The target is a phage gp6-like head-tail connector protein from Bacillota, possibly a single domain of it. The site spans two helical stretches, the short loop after the first, and the tail that ends the sequence.

Target sequence: MEDALILEKVKTALGVTGTYQDGTISFYIDEAKAYLKSAGIDQRVINSPASFGVIARGVADLWNYGSGSGQLSPYFKERAMQLSFEKGDGDV

The binder is an antibody Fv, starting from: VH: EVQLVQSGAEVKKPGESLKISCKGSGYTDPAGFMGWVRQMPGKGLEWMGIIYLGLEEARYSPSFQGQVTISADKSITTAYLQWSSLKASDTAMYYCARVSKKRGNALAYWGQGTLVTVSS VL: DIVMTQTPLSSPVTLGQPASISCRSSQSIVNSDGNILLSWLQQRPGQPPRLLIYKASNRDSGVPDRFSGSGAGTDFTLKISRVEAEDVGVYYCMQSSTGTLTFGGGTKVEIK

Predicted structure:
């Protein structure tokens, strides 16, 4: 399942162990995905391994290591732009 | 049909600010990439930078980083190129172009150009 | 940055004769999908540039079949089989393999 795979990848990237944070991290994964979708990145790219790093960066930004007061960083936006340029579908 | 319409020619003095525009129409994807290209009189094409309208985020060629500002308003499918303080060496034709991902990120659509003249 | 080197700088050609323009990239411009991210632009006098060829060899819509592109590795060629008066202008190659696009220096095609 792609949802379980991305959750484990994000947890690894954040240094989180156990399942205590799974609900919170899953919520922020969904928020990062929603942002990418609203920015015009194709859903198939968002759900693919090509997006794991960008999503993990977005989750780290939003979660702010448990504080919940983060926001999407310029670094996240740069990586999302690169992802769209290299992997995005969509043309006129 | 896809069209990119740029704002009109400008005559300015050194030190003045300027913002020129490129409005896209005839297509459906407001989240595309728009680029800016400079052509100095009698010279070739120079890549200035690109903006992704979906994020309104710009990336600059190293030669132009800090020299211009590229911005956008995705709600009206418009990209902008802006100078805070023009120099005589900014005299050039400025083109906008839209990237076609299906064509390998080729510059498939071009605006008509905006001539900017900066002189004392 | 990827440097794109065009030759010749100028190509005077008799009407009806062929023209050939070379472009060389300083490194590979092939993406992860195997596509060659090389395009050719035409700029007629007083006009904005126009896309002719994308992905090294594909003609864009409305481009006459006398234009053809080819190439492999880092070496690419644009050919015009029979130059017509409306082909006068400057031709540029361009790479789009990264988010920092780069152009060749241009080749002026003119009738002698």
């Amino acid at each position: 399942m792609e949802d379980a795979l991305i959750l484990e990848k994000v947890k690894t990237a954040l240094g989180v162990t156990g399942t205590y944070q799974d609900g919170t991290i899953s919520f922020y994964i969904d928020e990062a995905k929603a942002y990418l979708k609203s920015a015009g990145i194709d859903q198939r790219v968002i759900n693919s391994p090509a997006s794991f790093g960008v999503i993990a960066r977005g989750v780290a930004d939003l979660w702010n290591y448990g504080s919940g007061s983060g926001q999407l960083s310029p670094y996240f936006k740069e990586r999302a732009m690169q992802l769209s340029f290299e992997k995005g579908d969509g043309d006129v | 049909e896809v069209q990119l319409v740029q704002s009109g020619a400008e005559v300015k003095k050194p030190g003045e600010s300027l913002k020129i525009s490129c409005k896209g129409s005839g297509y459906t994807d407001p989240a595309g990439f728009m680029g800016w290209v400079r052509q100095m009189p009698g010279k070739g094409l120079e890549w200035m930078g690109i903006i992704y309208l979906g994020l309104e985020e710009a990336r600059y060629s190293p030669s132009f980083q800090g020299q211009v500002t590229i911005s956008a308003d995705k709600s009206i499918t418009t990209a902008y190129l802006q100078w805070s303080s023009l120099k005589a060496s900014d005299t050039a034709m400025y083109y906008c172009a839209r990237v076609s991902k299906k064509r390998g990120n080729a510059l498939a659509y071009w605006g008509q150009g905006t001539l900017v003249t900066v002189s004392s | 940055d990827i440097v794109m080197t065009q030759t010749p700088l100028s190509s005077p050609v008799t009407l009806g004769q062929p023209a050939s323009i070379s472009c060389r990239s300083s490194q590979s411009i092939v993406n992860s999908d195997g596509n060659i991210l090389l395009s050719w632009l035409q700029q007629r006098p007083g006009q904005p540039p126009r896309l002719l060829i994308y992905k090294a060899s594909n003609r864009d819509s409305g481009v006459p079949d006398r234009f053809s592109g080819s190439g492999a590795g880092t070496d690419f060629t644009l050919k015009i089989s029979r130059v017509e008066a409306e082909d006068v202008g400057v031709y540029y190659c361009m790479q789009s393999s990264t988010g920092t696009l780069t152009f060749g220096g241009g080749t002026k095609v003119e009738i002698k």

All structures and binding outcomes here come from computation, and none has been measured. Numbering is sequential along each chain and follows no antibody scheme. Binder residues are marked heavy-chain or light-chain, and unmarked residues belong to the target.

Heavy-chain F33M replaces a CDR-H1 ring that rests against the target's Met81, Ser84 and Phe85. Carrying it, the binder is predicted to bind like the starting design, which remains the working design. Methionine keeps only the Phe85 contact, and the pose shifts: heavy-chain Ala31 and Leu55 reach Ser38, while heavy-chain Tyr52 loses its hydrogen bond to the Ala39 backbone. Gains and losses may roughly cancel.

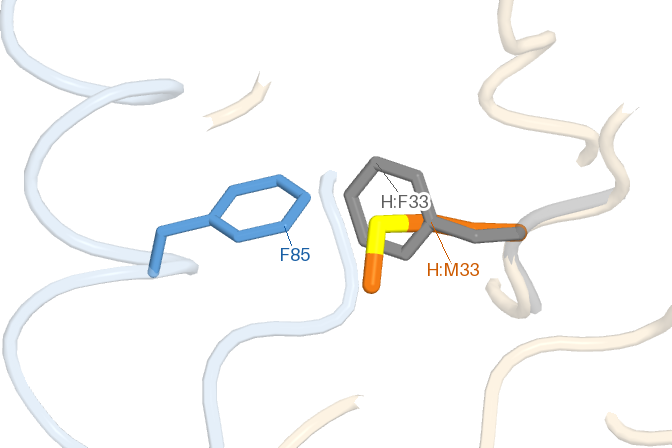
Heavy-chain F33M beside target Phe85, with the old binder laid onto the new pose, the old side chain gray, the new one orange and the target blue. The close-ups each come from a single predicted structure, whose polar contacts are dashed; the text goes by what most predictions agree on, which may be fewer bonds.

The next mutant combines heavy-chain Y27R/N105D/Y109K with light-chain S32N. Both tyrosines lie against Val92, the asparagine contacts Phe85 and hydrogen-bonds to its backbone, and the serine hydrogen-bonds to Lys87. Applied together, the substitutions yield a far looser predicted binder. No reliable pose emerges, so the new contacts are unknown. Putting charges at three packing positions is plausibly costly, but no single substitution can be blamed.

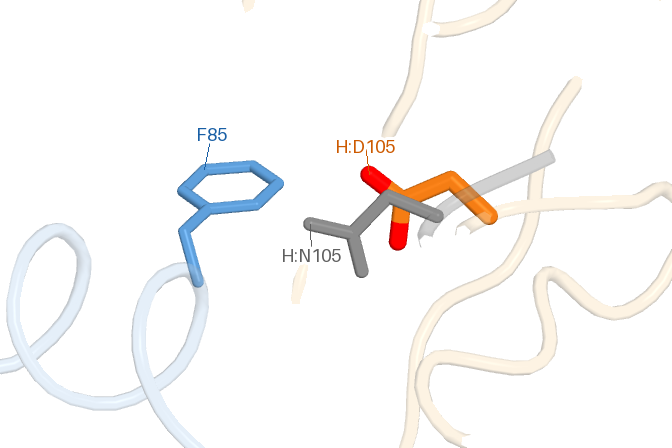
Heavy-chain N105D beside target Phe85.

Heavy-chain Y52L removes a CDR-H2 tyrosine that packs against Met81 and Ser84 and hydrogen-bonds to Ser84 and the Ala39 backbone. According to the prediction, this mutant binds about as well as the working design, and it is not kept. Leucine sits against Ala39 and Met81, and heavy-chain Arg59 gains a hydrogen bond to Gln82. These contacts may make up for the tyrosine's bonds.

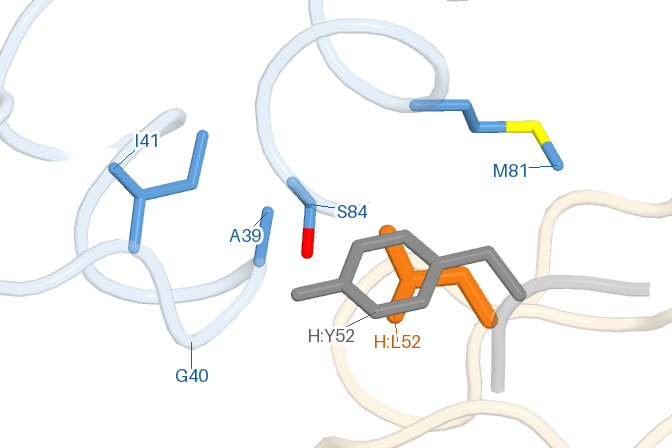
Heavy-chain Y52L among target Ala39, Gly40, Ile41, Met81 and Ser84.

Heavy-chain D29L/Y52L/L55M/N105Y repeats that substitution and also replaces an aspartate with no steady contact, a leucine touching Tyr35, Ala39, Ala80 and Met81, and the asparagine at Phe85. For predicted binding, the combination is harmful. The pose is too uncertain to read. Since heavy-chain Y52L is tolerated alone, the cost probably comes from the other substitutions or their interplay with it.

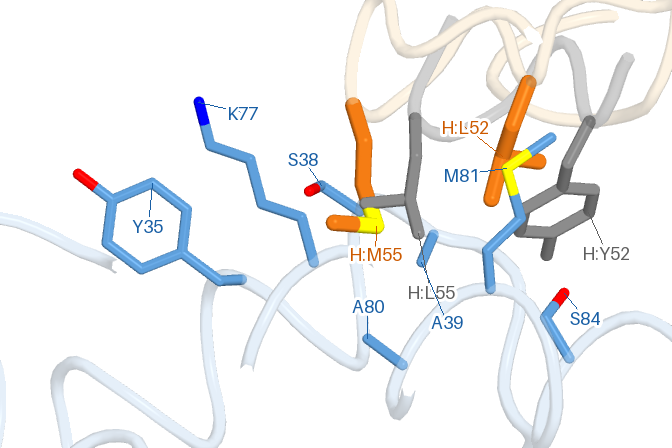
Heavy-chain Y52L/L55M near target Tyr35, Ala39, Ala80, Met81 and Ser84.

Heavy-chain D29N turns that same aspartate, which has no steady partner, into an amide. The computed call on binding is favorable, and this mutant becomes the working design. Asparagine only grazes Gly40, Asp91 and Val92. Elsewhere, heavy-chain Tyr52 gains a hydrogen bond to the Gly40 backbone and heavy-chain Arg59 one to Gln82, while heavy-chain Lys101 loses one to Ser84. Removing a negative charge near the acidic tail may relieve repulsion.

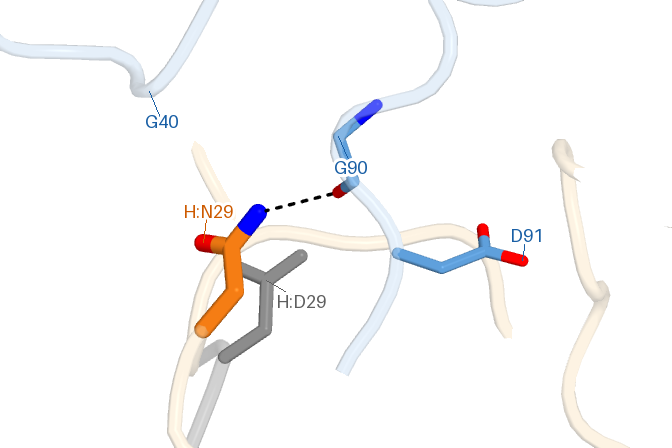
Heavy-chain D29N near target Gly40, Gly90 and Asp91.

Heavy-chain F33Y adds a hydroxyl to the ring lying on Met81, Ser84 and Phe85. Computationally, the mutant binds unfavorably compared with the working design. Tyrosine keeps the packing and adds hydrogen bonds to Ser84 and the Met81 and Phe85 backbones, although heavy-chain Arg59 loses its bond to Gln82. The contacts do not readily explain the decline; burying the hydroxyl may cost more than its bonds repay.

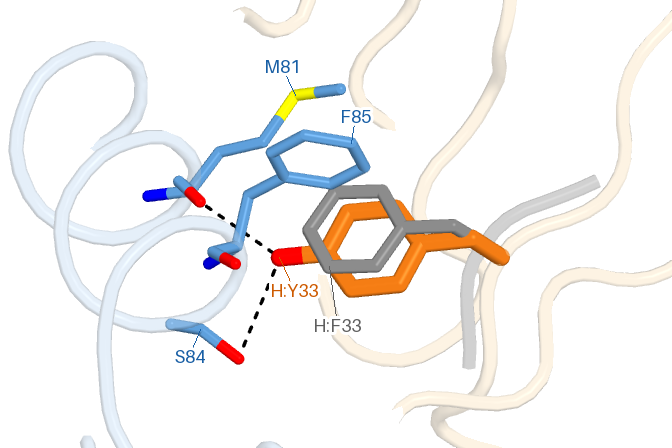
Heavy-chain F33Y against target Met81, Ser84 and Phe85.

Heavy-chain N105Y, now alone, replaces the CDR-H3 asparagine that touches Phe85 and bonds to its backbone. Carrying it, the binder is predicted to bind far worse than the working design. There is no dependable pose to inspect, but a bulky ring probably cannot fit where the compact amide makes its bond.

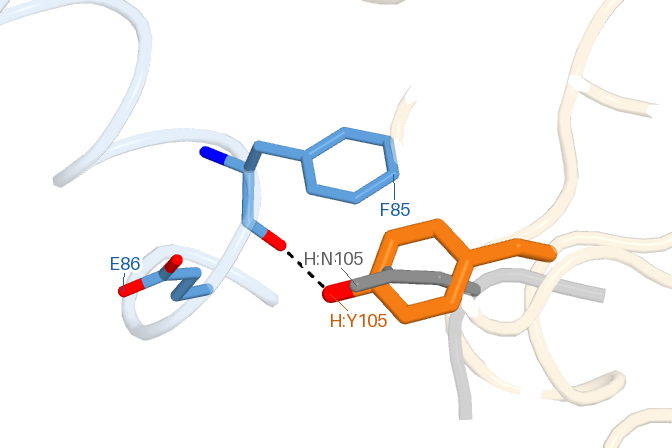
Heavy-chain N105Y beside target Phe85 and Glu86.

Light-chain S96L enlarges a CDR-L3 serine that only brushes Phe85. The substitution yields a much looser binder in the model. Leucine does pack against Phe85, but heavy-chain Tyr52 loses its contacts with Gly40 and Ile41, and heavy-chain Arg59 trades its Gln82 bond for contact with Met81. The added bulk may push the target out of its fit with CDR-H2.

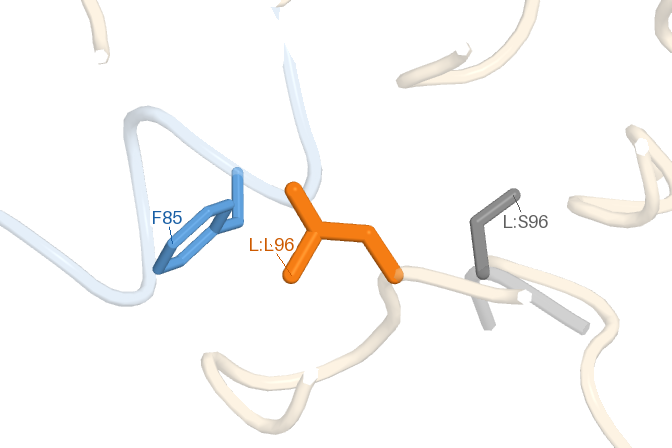
Light-chain S96L beside target Phe85.

Another mutant joins heavy-chain N29F/G54K/R98Y to light-chain S32G. The asparagine lightly touches Gly40, Asp91 and Val92, the glycine Ala39 and the arginine Val92, while the serine bonds to Lys87. According to the prediction, it binds worse than the working design. Lysine settles against Ser38 and Ala39 and tyrosine against Val92, but phenylalanine finds no steady partner. The Lys87 bond disappears, as do the Gly40 and Ile41 contacts of heavy-chain Tyr52. These losses may outweigh the new packing, though the individual effects cannot be separated.

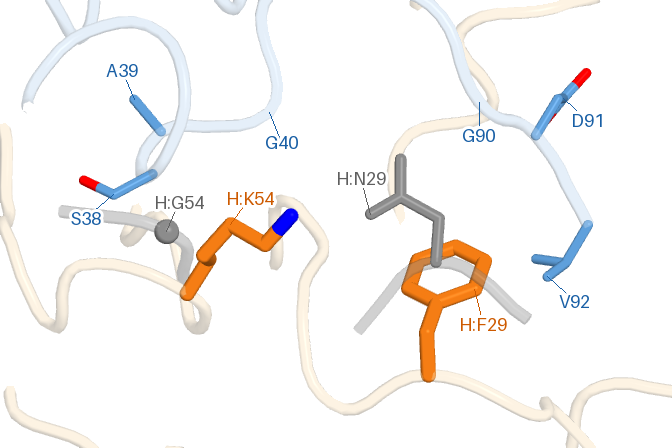
Heavy-chain N29F/G54K near target Ser38, Ala39, Gly40, Asp91 and Val92.

Heavy-chain K102N replaces a CDR-H3 lysine that lies against Asp91 and hydrogen-bonds to it through its own backbone. For modelled binding, the change is inconsequential, and lysine stays. Asparagine preserves both interactions, touches Asp89 and bonds to that residue's backbone. Much of the hold here seems to come from the main chain.

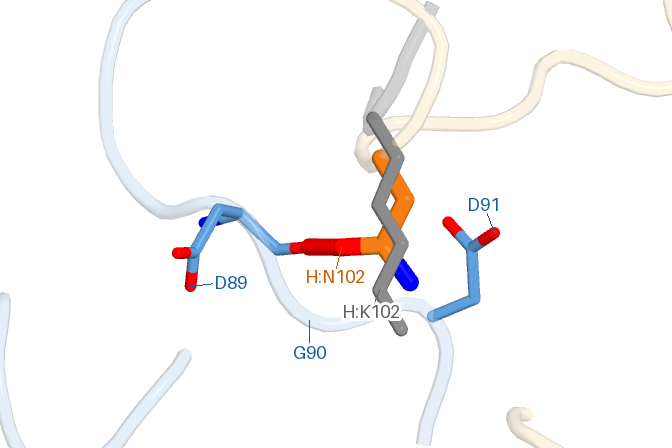
Heavy-chain K102N beside target Asp89, Gly90 and Asp91.

Light-chain G99L adds a side chain where a CDR-L3 glycine scarcely reaches Phe85. The predicted effect on binding is favorable, and the substitution joins heavy-chain D29N in the working design. Leucine covers Met81, Gln82 and Phe85, and heavy-chain Arg59 now meets Glu78. Burying more of this largely nonpolar helix face probably outweighs the hydrogen bonds lost at Gly40 and Gln82.

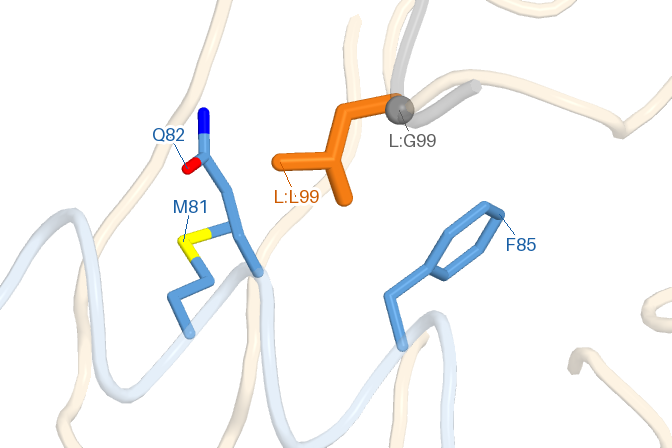
Light-chain G99L against target Met81, Gln82 and Phe85.

Heavy-chain L55I reshapes the side chain touching Tyr35, Ala39, Ala80 and Met81. Computationally, the mutant binds comparably to the working design, which keeps leucine. Isoleucine contacts Tyr35 and Lys77, heavy-chain Lys74 gains a bond to the Ser38 backbone, and heavy-chain Lys101 loses one to the Phe85 backbone. The position appears to accept either aliphatic shape.

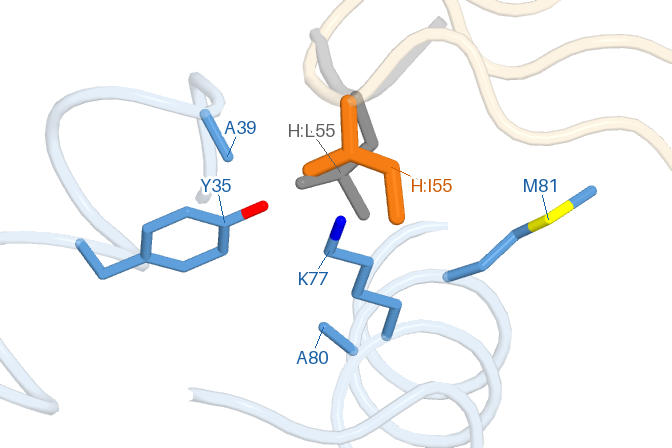
Heavy-chain L55I among target Tyr35, Ala39, Lys77, Ala80 and Met81.

Heavy-chain T28S trims a methyl group from a threonine that skims Asp91 and Val92. It yields a binder predicted to be equivalent to the working design and is not carried forward. Serine touches the same residues just as lightly, suggesting that the methyl contributes little.

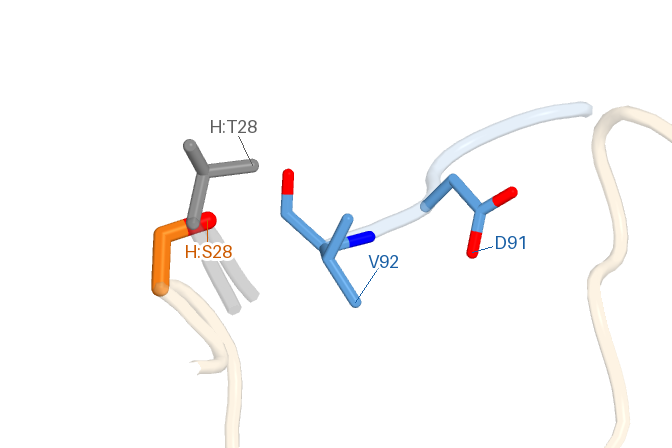
Heavy-chain T28S near target Asp91 and Val92.

Heavy-chain S100Y replaces a serine hydrogen-bonded to Asp91. The prediction has it binding much like the working design, so serine stays. Tyrosine lies against Asp91 and Val92, heavy-chain Val99 reaches Phe85, and heavy-chain Lys101 loses its Phe85 backbone bond. Packing apparently compensates for the missing hydrogen bonds.

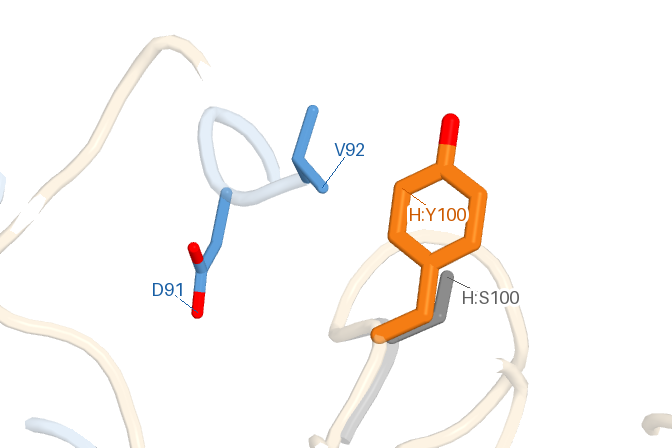
Heavy-chain S100Y beside target Asp91 and Val92.

Heavy-chain N29S/A31K/E57V/K102R changes the asparagine near Gly40 and the tail, an alanine grazing Ala39 and Gly40, a glutamate against Lys77 and Met81, and the lysine at Asp91. For predicted binding, the set is beneficial, and it is carried forward. Serine meets Val92, lysine packs against Ala39 and Gly40, and valine retains the glutamate's partners. Arginine keeps the Asp91 contacts, adding a salt bridge there and a backbone-to-backbone bond with Asp89. Heavy-chain Val2 and Tyr27 let go of Val92, and heavy-chain Leu55 of Met81. A better charge match with the acidic target is a plausible reason, but no substitution is tested alone.

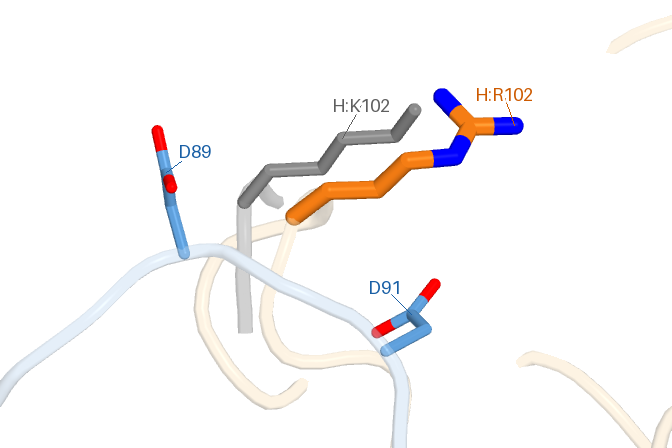
Heavy-chain K102R beside target Asp89 and Asp91.

This mutant is the best design overall and is predicted to bind far better than the start. It differs by heavy-chain D29S/A31K/E57V/K102R and light-chain G99L.

Final sequence: VH: EVQLVQSGAEVKKPGESLKISCKGSGYTSPKGFMGWVRQMPGKGLEWMGIIYLGLEVARYSPSFQGQVTISADKSITTAYLQWSSLKASDTAMYYCARVSKRRGNALAYWGQGTLVTVSS VL: DIVMTQTPLSSPVTLGQPASISCRSSQSIVNSDGNILLSWLQQRPGQPPRLLIYKASNRDSGVPDRFSGSGAGTDFTLKISRVEAEDVGVYYCMQSSTLTLTFGGGTKVEIK

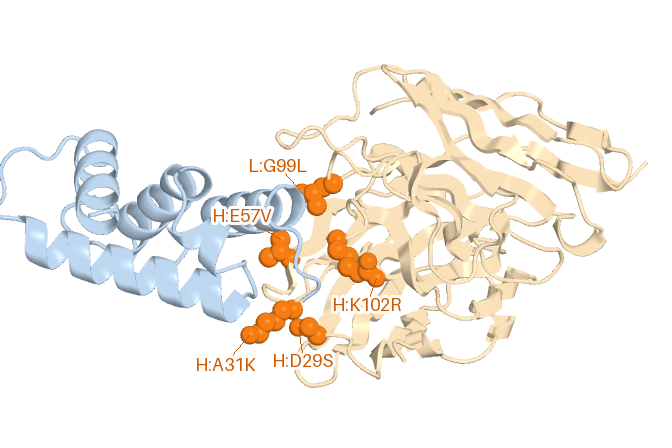
The whole final complex, with the target pale blue, the binder pale orange and side chains that differ from the start as orange spheres.

The predictions favor nonpolar cover over the target's Met81 and Phe85, supplied by heavy-chain Phe33 and Ile50 and light-chain Leu99 and Leu101. Beside this patch they favor compact polar side chains: heavy-chain Asn105, bonded to the Phe85 backbone, and light-chain Ser96. Hydrophobic shape has some latitude, since heavy-chain position 33 tolerates methionine, 52 leucine and 55 isoleucine.

Along the tail, the favored design uses hydrogen bonds from heavy-chain Arg98, Ser100, Lys101 and Arg102 and light-chain Ser32, with positive charge facing Asp91 and a small, neutral polar residue at heavy-chain position 29. The predictions argue against bulk at heavy-chain position 105 or light-chain position 96, and against a ring hydroxyl at heavy-chain position 33. In the last two cases, modelled binding falls even though the new side chain gains contacts.